User: What chemical problem does this site on a glucuronosyltransferase from Pseudomonadota pose for a 63-residue minibinder?

Target: MKVFLTVGSMLPFPRLVRAVDAWAARTPQAEVFAQIGDGAETPQNFSSSPMLTPKSYRQHFAEADLVVSHVGMGTVITAAELDRPLLLLPRRPDLGEVTSGHQLATAQWLRDKPGITIAEEAAQLVSLLDAGAWRAGRIDVASHARTDLLQAVRQFIHSS

Starting binder: QSETDADIFRALRILKLVAEAQGVSQAEFEEAADDFFQLAIKLRNKKDIIRLLAKYIREFMKR

Here is the predicted structure of the unmutated complex.
Amino acid sequence: MKVFLTVGSMLPFPRLVRAVDAWAARTPQAEVFAQIGDGAETPQNFSSSPMLTPKSYRQHFAEADLVVSHVGMGTVITAAELDRPLLLLPRRPDLGEVTSGHQLATAQWLRDKPGITIAEEAAQLVSLLDAGAWRAGRIDVASHARTDLLQAVRQFIHSS
Amino acid sequence: QSETDADIFRALRILKLVAEAQGVSQAEFEEAADDFFQLAIKLRNKKDIIRLLAKYIREFMKR
């Protein structure tokens, strides 16, 4: 099983990376690659890079059976485009991981969407990985009106 | 409500396309996408979401 772990930004996410690292240590059939952020501690059980080029990021995303990440809308939109299931862990301000509760709020907004599974805790994320229990289905964020997207872009370009 | 949610996702997809075309890094796109989303979920209609999107597109196009 191919897993792409991405922390979604330059900001390291050690709680997520350590949880996946420990899981990988006892799951030899898992093939993990991780984008871990700038200055992050290197995981022991898989290859990683602080950042990826846009082409490499897209390639890892498209080749994965599962993407594991923080709760970022950029990650969600990319997964929807590439039709990859997501298992997400929100960064928490009470743990000093971010300055706001934005990821917790986004997690509530995303709850129950097909193809998106959100763990509240690292232990729950690992249980979901062990059980293969992430939510299946297309991430249905773009089933409406591709024509509307093109029209909006054309109008903006021509009016500017 | 659910139509506004769809408009927010459509706007985020457009923002991603523009970011790619302008050579915006993954990190810059992720930050802009999250900022856009936090403002957009407070809006009640498609016109306001498009106005907000236009602001973010202009920032990328200044590069």

Reply: The site mixes greasy side chains with charged groups and exposed backbone, so a binder has to cover nonpolar surface while finding partners for the polar atoms it buries. The starting design approaches it with three helices. All structures and binding outcomes here are computed predictions, with no assay behind them.

User: What does Glu30Met do in the binder's second helix?

Reply: It is predicted to leave binding about the same. Glu30 hydrogen-bonds to the target's Gly74 backbone and Thr75. Methionine gives up those bonds and a contact with target Gly8, but stays against Gly74 and reaches Tyr57. Nonpolar contact may offset the lost polar bonds. The starting design remains the parent sequence, the best so far and the basis for further edits.

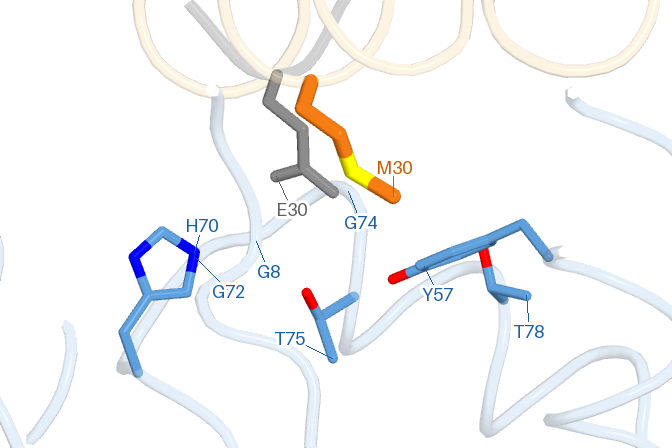
Glu30Met near target Gly8, Tyr57, Gly74 and Thr75, with the old side chain gray, the new one orange and target residues blue. Each close-up shows one of several predicted models, with close polar atoms joined by dashes; the discussion ignores those that don't recur across predictions.

User: What about Arg10Gln, Leu17Glu and Glu30His together?

Reply: This variant is expected to enhance affinity, and it becomes the parent sequence. In the first helix, Arg10 meets the target's His144 backbone and Leu149, whereas Gln10 hydrogen-bonds to Asp140 and lies against Arg146. Leu17 has no steady partner, but Glu17 forms a salt bridge with target Arg146. His30 trades the glutamate's hydrogen bonds for one to the target's Gly8 backbone. Better charge matching around Arg146 is plausible, though no single edit can take the credit.

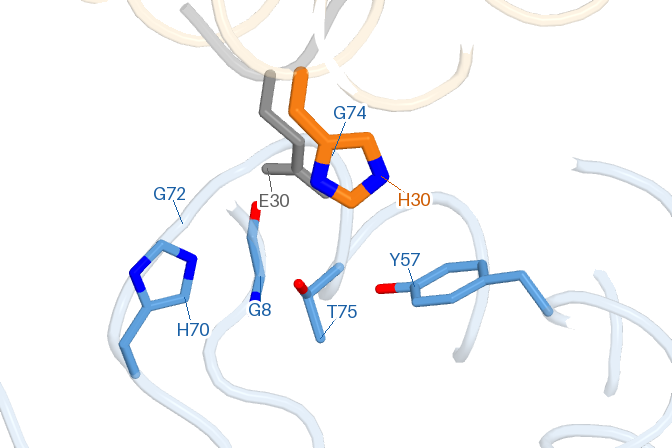
Glu30His beside target Gly8, Tyr57, Gly74 and Thr75.

User: How does Lys16Arg fare?

Reply: Predicted affinity is essentially unchanged, so lysine stays. Both side chains extend from the first helix along target Ile77, form a salt bridge with Glu81 and sit near the like charge of target Arg58. Keeping the positive charge seems to preserve that balance.

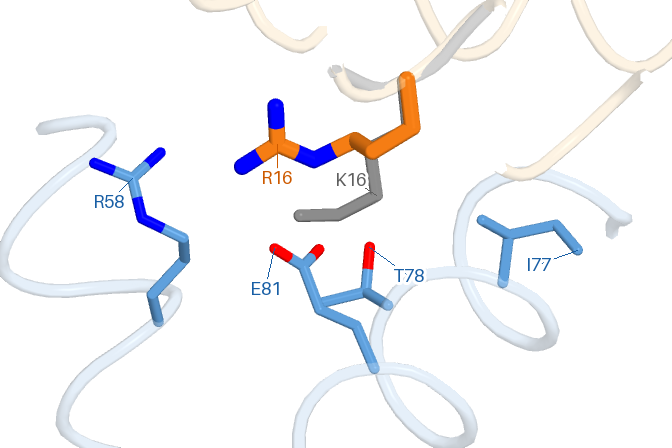
Lys16Arg among target Arg58, Ile77, Thr78 and Glu81.

User: And Asp48Glu, in the third helix?

Reply: No real change in binding is predicted, and the edit is not kept. Neither residue makes steady contact with the target, so the longer acid apparently has nothing to reach.

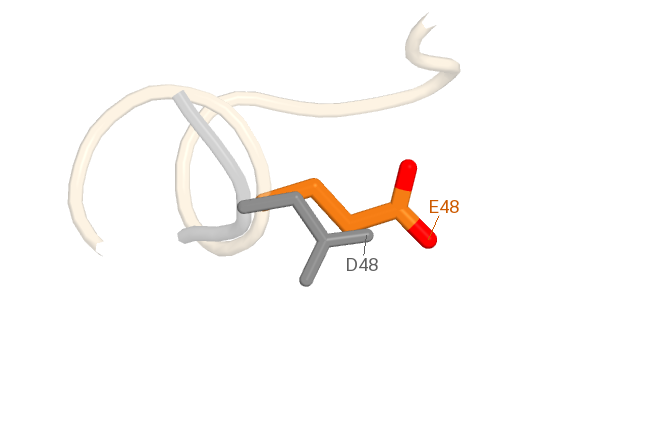
Asp48Glu, with no target residue close enough to be drawn.

User: What happens with Phe37Trp?

Reply: It is predicted to weaken binding, so the parent sequence stands. Phe37, in the second helix, nestles against target Met73, Thr106 and Trp109. Tryptophan keeps those neighbors and adds a hydrogen bond to Thr106, but the binder's Phe9 and Gln10 lose touch with target Asp140. The larger ring may disturb how the first helix sits.

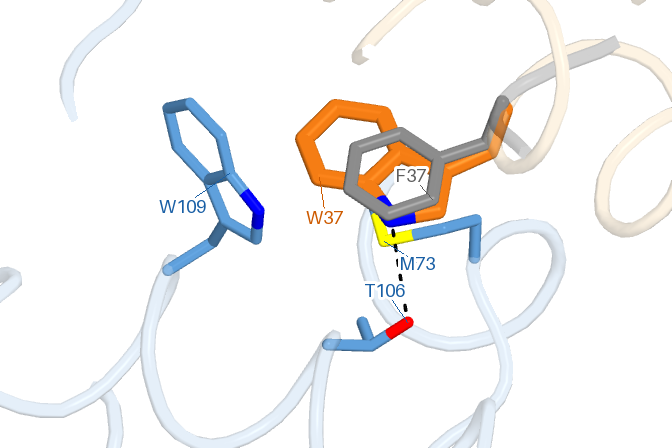
Phe37Trp against target Met73, Thr106 and Trp109.

User: And Phe37Asp at the same position?

Reply: Aspartate is expected to reduce affinity sharply and is not carried forward. It also hydrogen-bonds to target Thr106, and touches Met73 and His102, but the contact with Trp109 disappears. The likely cost is replacing a well-fitted ring with a charge that is hard to strip of water in nonpolar surroundings.

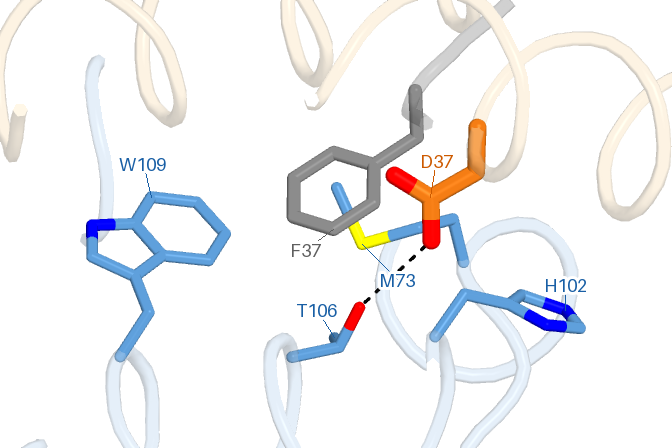
Phe37Asp with target Met73, His102, Thr106 and Trp109.

User: What does Gln38Leu do next door?

Reply: Binding is predicted to hold about level, and glutamine stays. Leucine keeps the contact with target His102 but cannot hydrogen-bond to Thr106. That bond appears dispensable, or is offset by gains elsewhere, such as a salt bridge from binder Asp5 to target Lys113.

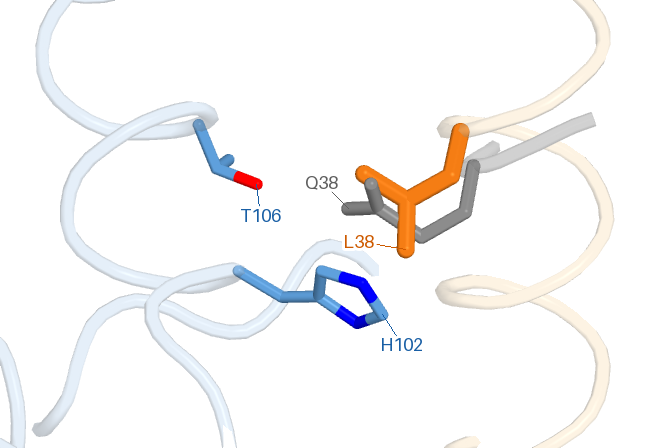
Gln38Leu beside target His102 and Thr106.

User: How about Leu12Val in the first helix?

Reply: This edit is expected to reduce affinity, so leucine is retained. Leu12 spans target Met73 and Ile77, while the shorter valine reaches only Ile77. The binder's Phe9, Gln10 and Arg13 also let go of target Asp140. Leucine's reach probably helps seat this helix, and valine's branching is generally less suited to helices.

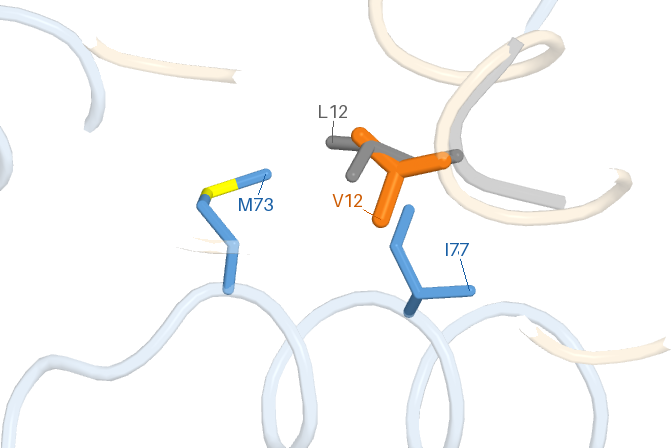
Leu12Val next to target Met73 and Ile77.

User: What comes of combining Asp5Trp, Ala6Phe and Glu17Arg?

Reply: Together they leave predicted affinity much as it is, and none is kept. Trp5 gives up the aspartate's hydrogen bond to target Trp109 but spreads over Met73, Trp109, Leu110 and Lys113. Phe6 reaches target Val141, where alanine has no steady contact. Arg17, however, loses the salt bridge to target Arg146. Gains and losses may cancel, but their separate sizes are unknown.

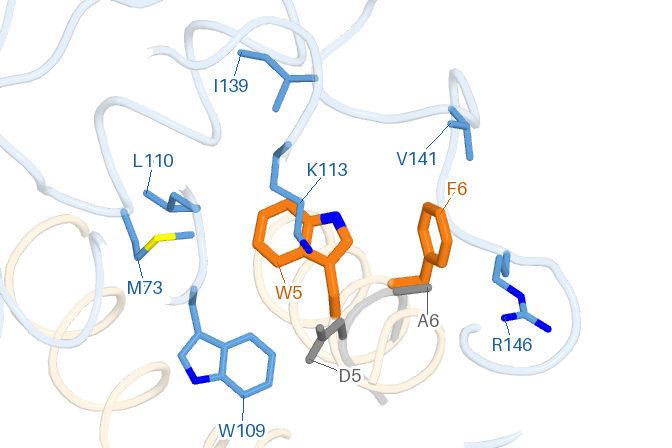
Asp5Trp and Ala6Phe near target Met73, Trp109, Leu110, Lys113 and Val141.

User: And Phe37Gln with Lys46Ala and Ile50Leu?

Reply: The combination is predicted to weaken binding, leaving the parent sequence in place. Gln37 hydrogen-bonds to target Thr106 but lacks the ring's nonpolar contacts. In the third helix, Ala46 loses the lysine's salt bridge to target Asp148 and its contact with Leu149. Leu50 covers target Leu149, Ala152 and Val153 just as isoleucine does. Suspicion therefore falls on the first two edits, without separating them.

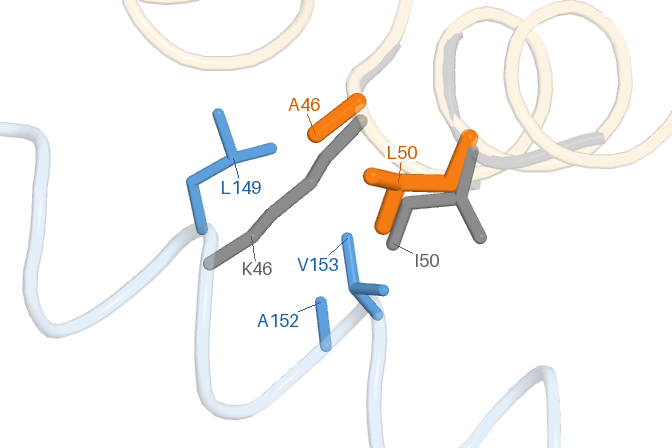
Ile50Leu and Lys46Ala near target Leu149, Ala152 and Val153, with the old binder overlaid on the new pose.

User: What does Gln26Arg do, at the start of the second helix?

Reply: It is predicted to strengthen binding, and this variant becomes the parent sequence. Both residues lie against target Tyr57. Elsewhere, binder His30 shifts its side-chain contact from Tyr57 to target Gly8, and binder Asp5 gains a salt bridge with target Lys113. Arginine's flat, charged end can interact favorably with an aromatic ring, but the contacts alone do not establish the cause.

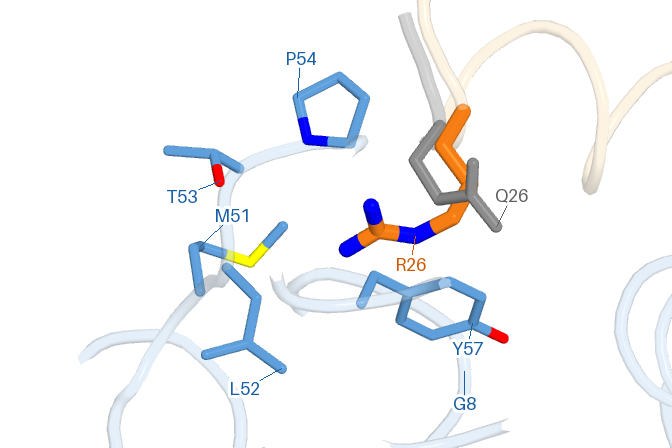
Gln26Arg near target Gly8, Met51, Leu52 and Tyr57.

User: How do His30Glu, Gln38Tyr and Ile57Val fare together?

Reply: They are expected to reduce affinity, and all are set aside. Glu30 still touches target Gly74 but loses the histidine's contact and backbone hydrogen bond with Gly8. Tyr38 stays against target His102 without bonding to Thr106, and Val57, in the third helix, still meets target Ile157. Since leucine at binder position 38 gives up the same bond with little effect, position 30 is a reasonable but unproven suspect.

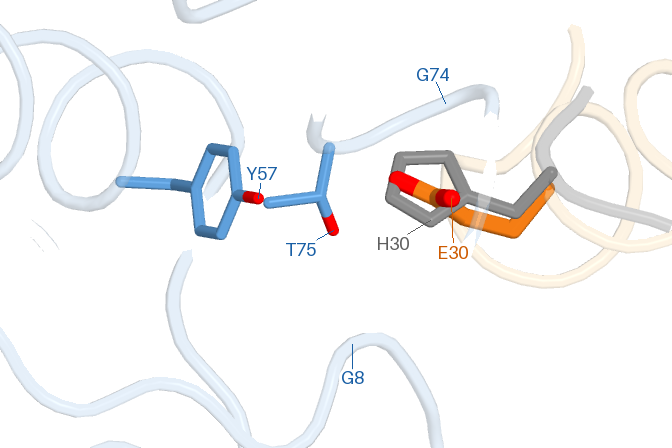
His30Glu beside target Gly8, Tyr57, Gly74 and Thr75.

User: What about Phe37Gln on its own?

Reply: Alone, it is predicted to weaken binding greatly, so phenylalanine stays. Glutamine touches target Met73 and hydrogen-bonds to Thr106 but no longer meets Trp109. Because it is neutral, charge cannot be the whole problem with polar residues here. Tryptophan, aspartate and glutamine all bond to Thr106 and all fall short, suggesting that a nonpolar ring of the proper size matters more.

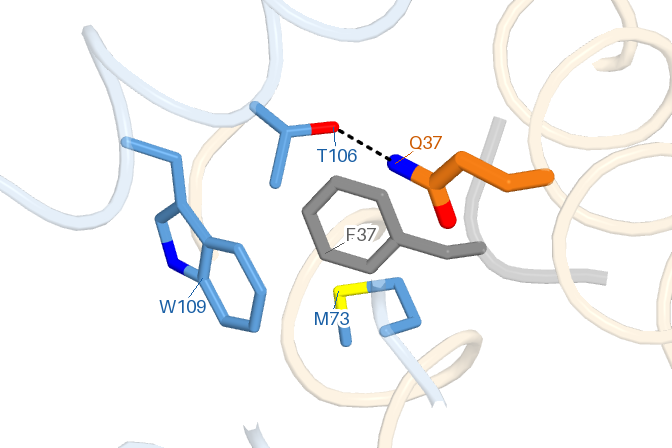
Phe37Gln with target Met73, Thr106 and Trp109.

User: What is the effect of Ile14Glu in the first helix?

Reply: It is expected to reduce affinity by a wide margin and is not adopted. Ile14 rests against target Leu149 and Leu150, whereas glutamate finds no steady partner. The binder shifts on the target, losing contacts from its Phe9, Gln10 and Arg13. A carboxylate probably cannot settle against these leucines, which would explain why the disruption spreads.

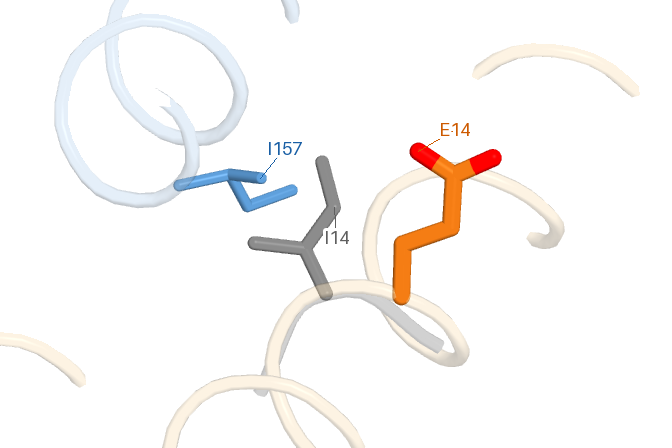
Ile14Glu near target Ile157, with the old binder overlaid on the new pose.

User: And Phe9Leu, further back along that helix?

Reply: Little difference in affinity is expected, and the parent sequence keeps Phe9. The ring touches target Ile77, Trp109, Lys113, Ile139 and Asp140, while leucine retains only Trp109 and Lys113. A smaller hydrophobic residue seems sufficient, so a broad set of contacts need not mean that each is important.

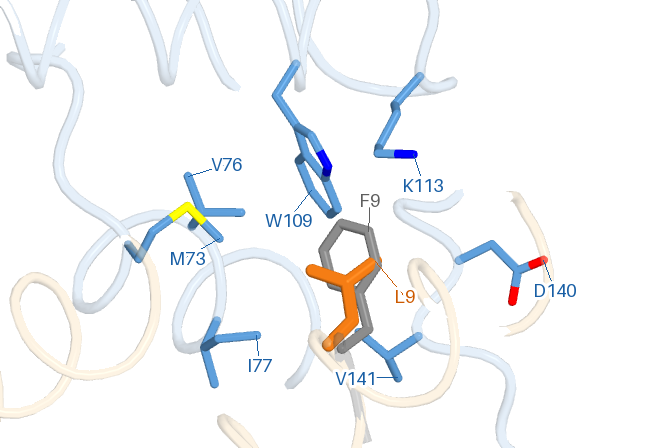
Phe9Leu among target Ile77, Trp109, Lys113 and Asp140.

User: What happens with His30Glu, Arg44Lys and Ile50Lys?

Reply: This set is predicted to weaken binding and is not kept. Glu30 again loses the hold on target Gly8. Binder position 44, in a loop, has no steady target contact with either residue. Lys50 abandons the nonpolar patch of target Leu149, Ala152 and Val153 that isoleucine covers. The edits at 30 and 50 could each contribute.

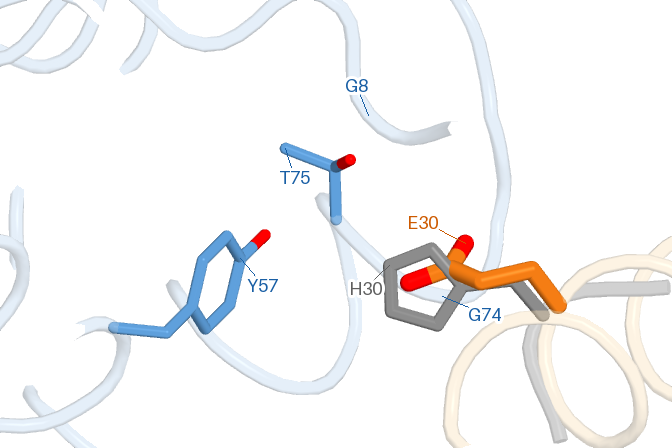
His30Glu near target Gly8, Tyr57, Gly74 and Thr75.

User: And Ile14Asp with Arg26His and Ala54Val?

Reply: The variant is expected to reduce affinity severely, so the parent sequence is unchanged. Asp14 only grazes target Leu149 and Leu150. His26 stays against target Tyr57 and adds a hydrogen bond to the Gly8 backbone. Val54, in the third helix, loses the alanine's contact with target Phe156 and just brushes Leu149. The acid at position 14 echoes Ile14Glu and is a likely cause, though the other edits may share the blame.

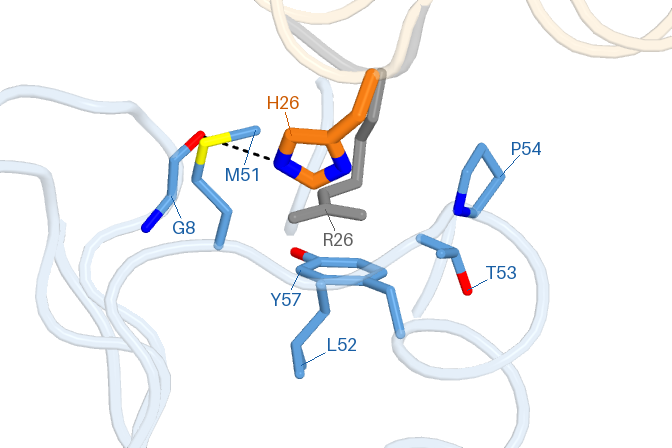
Arg26His near target Gly8, Met51, Leu52 and Tyr57.

User: Which design comes out best overall?

Reply: The one carrying Arg10Gln, Leu17Glu, Gln26Arg and Glu30His. It is predicted to strengthen binding greatly relative to the start, and its modelled interface is confident.

Final binder: QSETDADIFQALRILKEVAEAQGVSRAEFHEAADDFFQLAIKLRNKKDIIRLLAKYIREFMKR

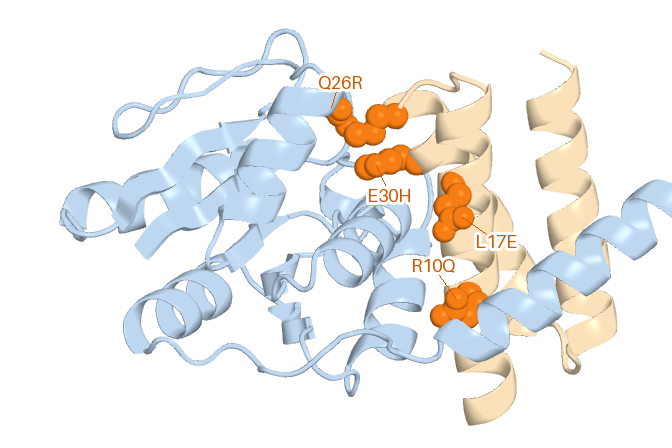
The whole final complex, with the target pale blue, the binder pale orange and side chains that differ from the start as orange spheres.

User: So what does this target want from a binder?

Reply: The predictions favor a well-fitted nonpolar core. On the binder, that means phenylalanine at 37 against target Met73 and Trp109, isoleucine at 14 against target Leu149 and Leu150, and leucine at 12 bridging target Met73 and Ile77. A hydrophobic residue at 50 also seems suitable, although the evidence comes from combined edits.

Around that core, they favor Arg26 beside target Tyr57 and, as a group, Gln10, Glu17 and His30, facing target Asp140, Arg146 and the Gly8 backbone respectively. There is latitude for leucine at binder positions 9 and 38, arginine at 16 and glutamate at 48.

The changes to avoid are an acid at 14, a polar residue or bulkier ring at 37, and shortening 12 to valine. At position 37 especially, an added hydrogen bond is not predicted to repay the loss of a good nonpolar fit.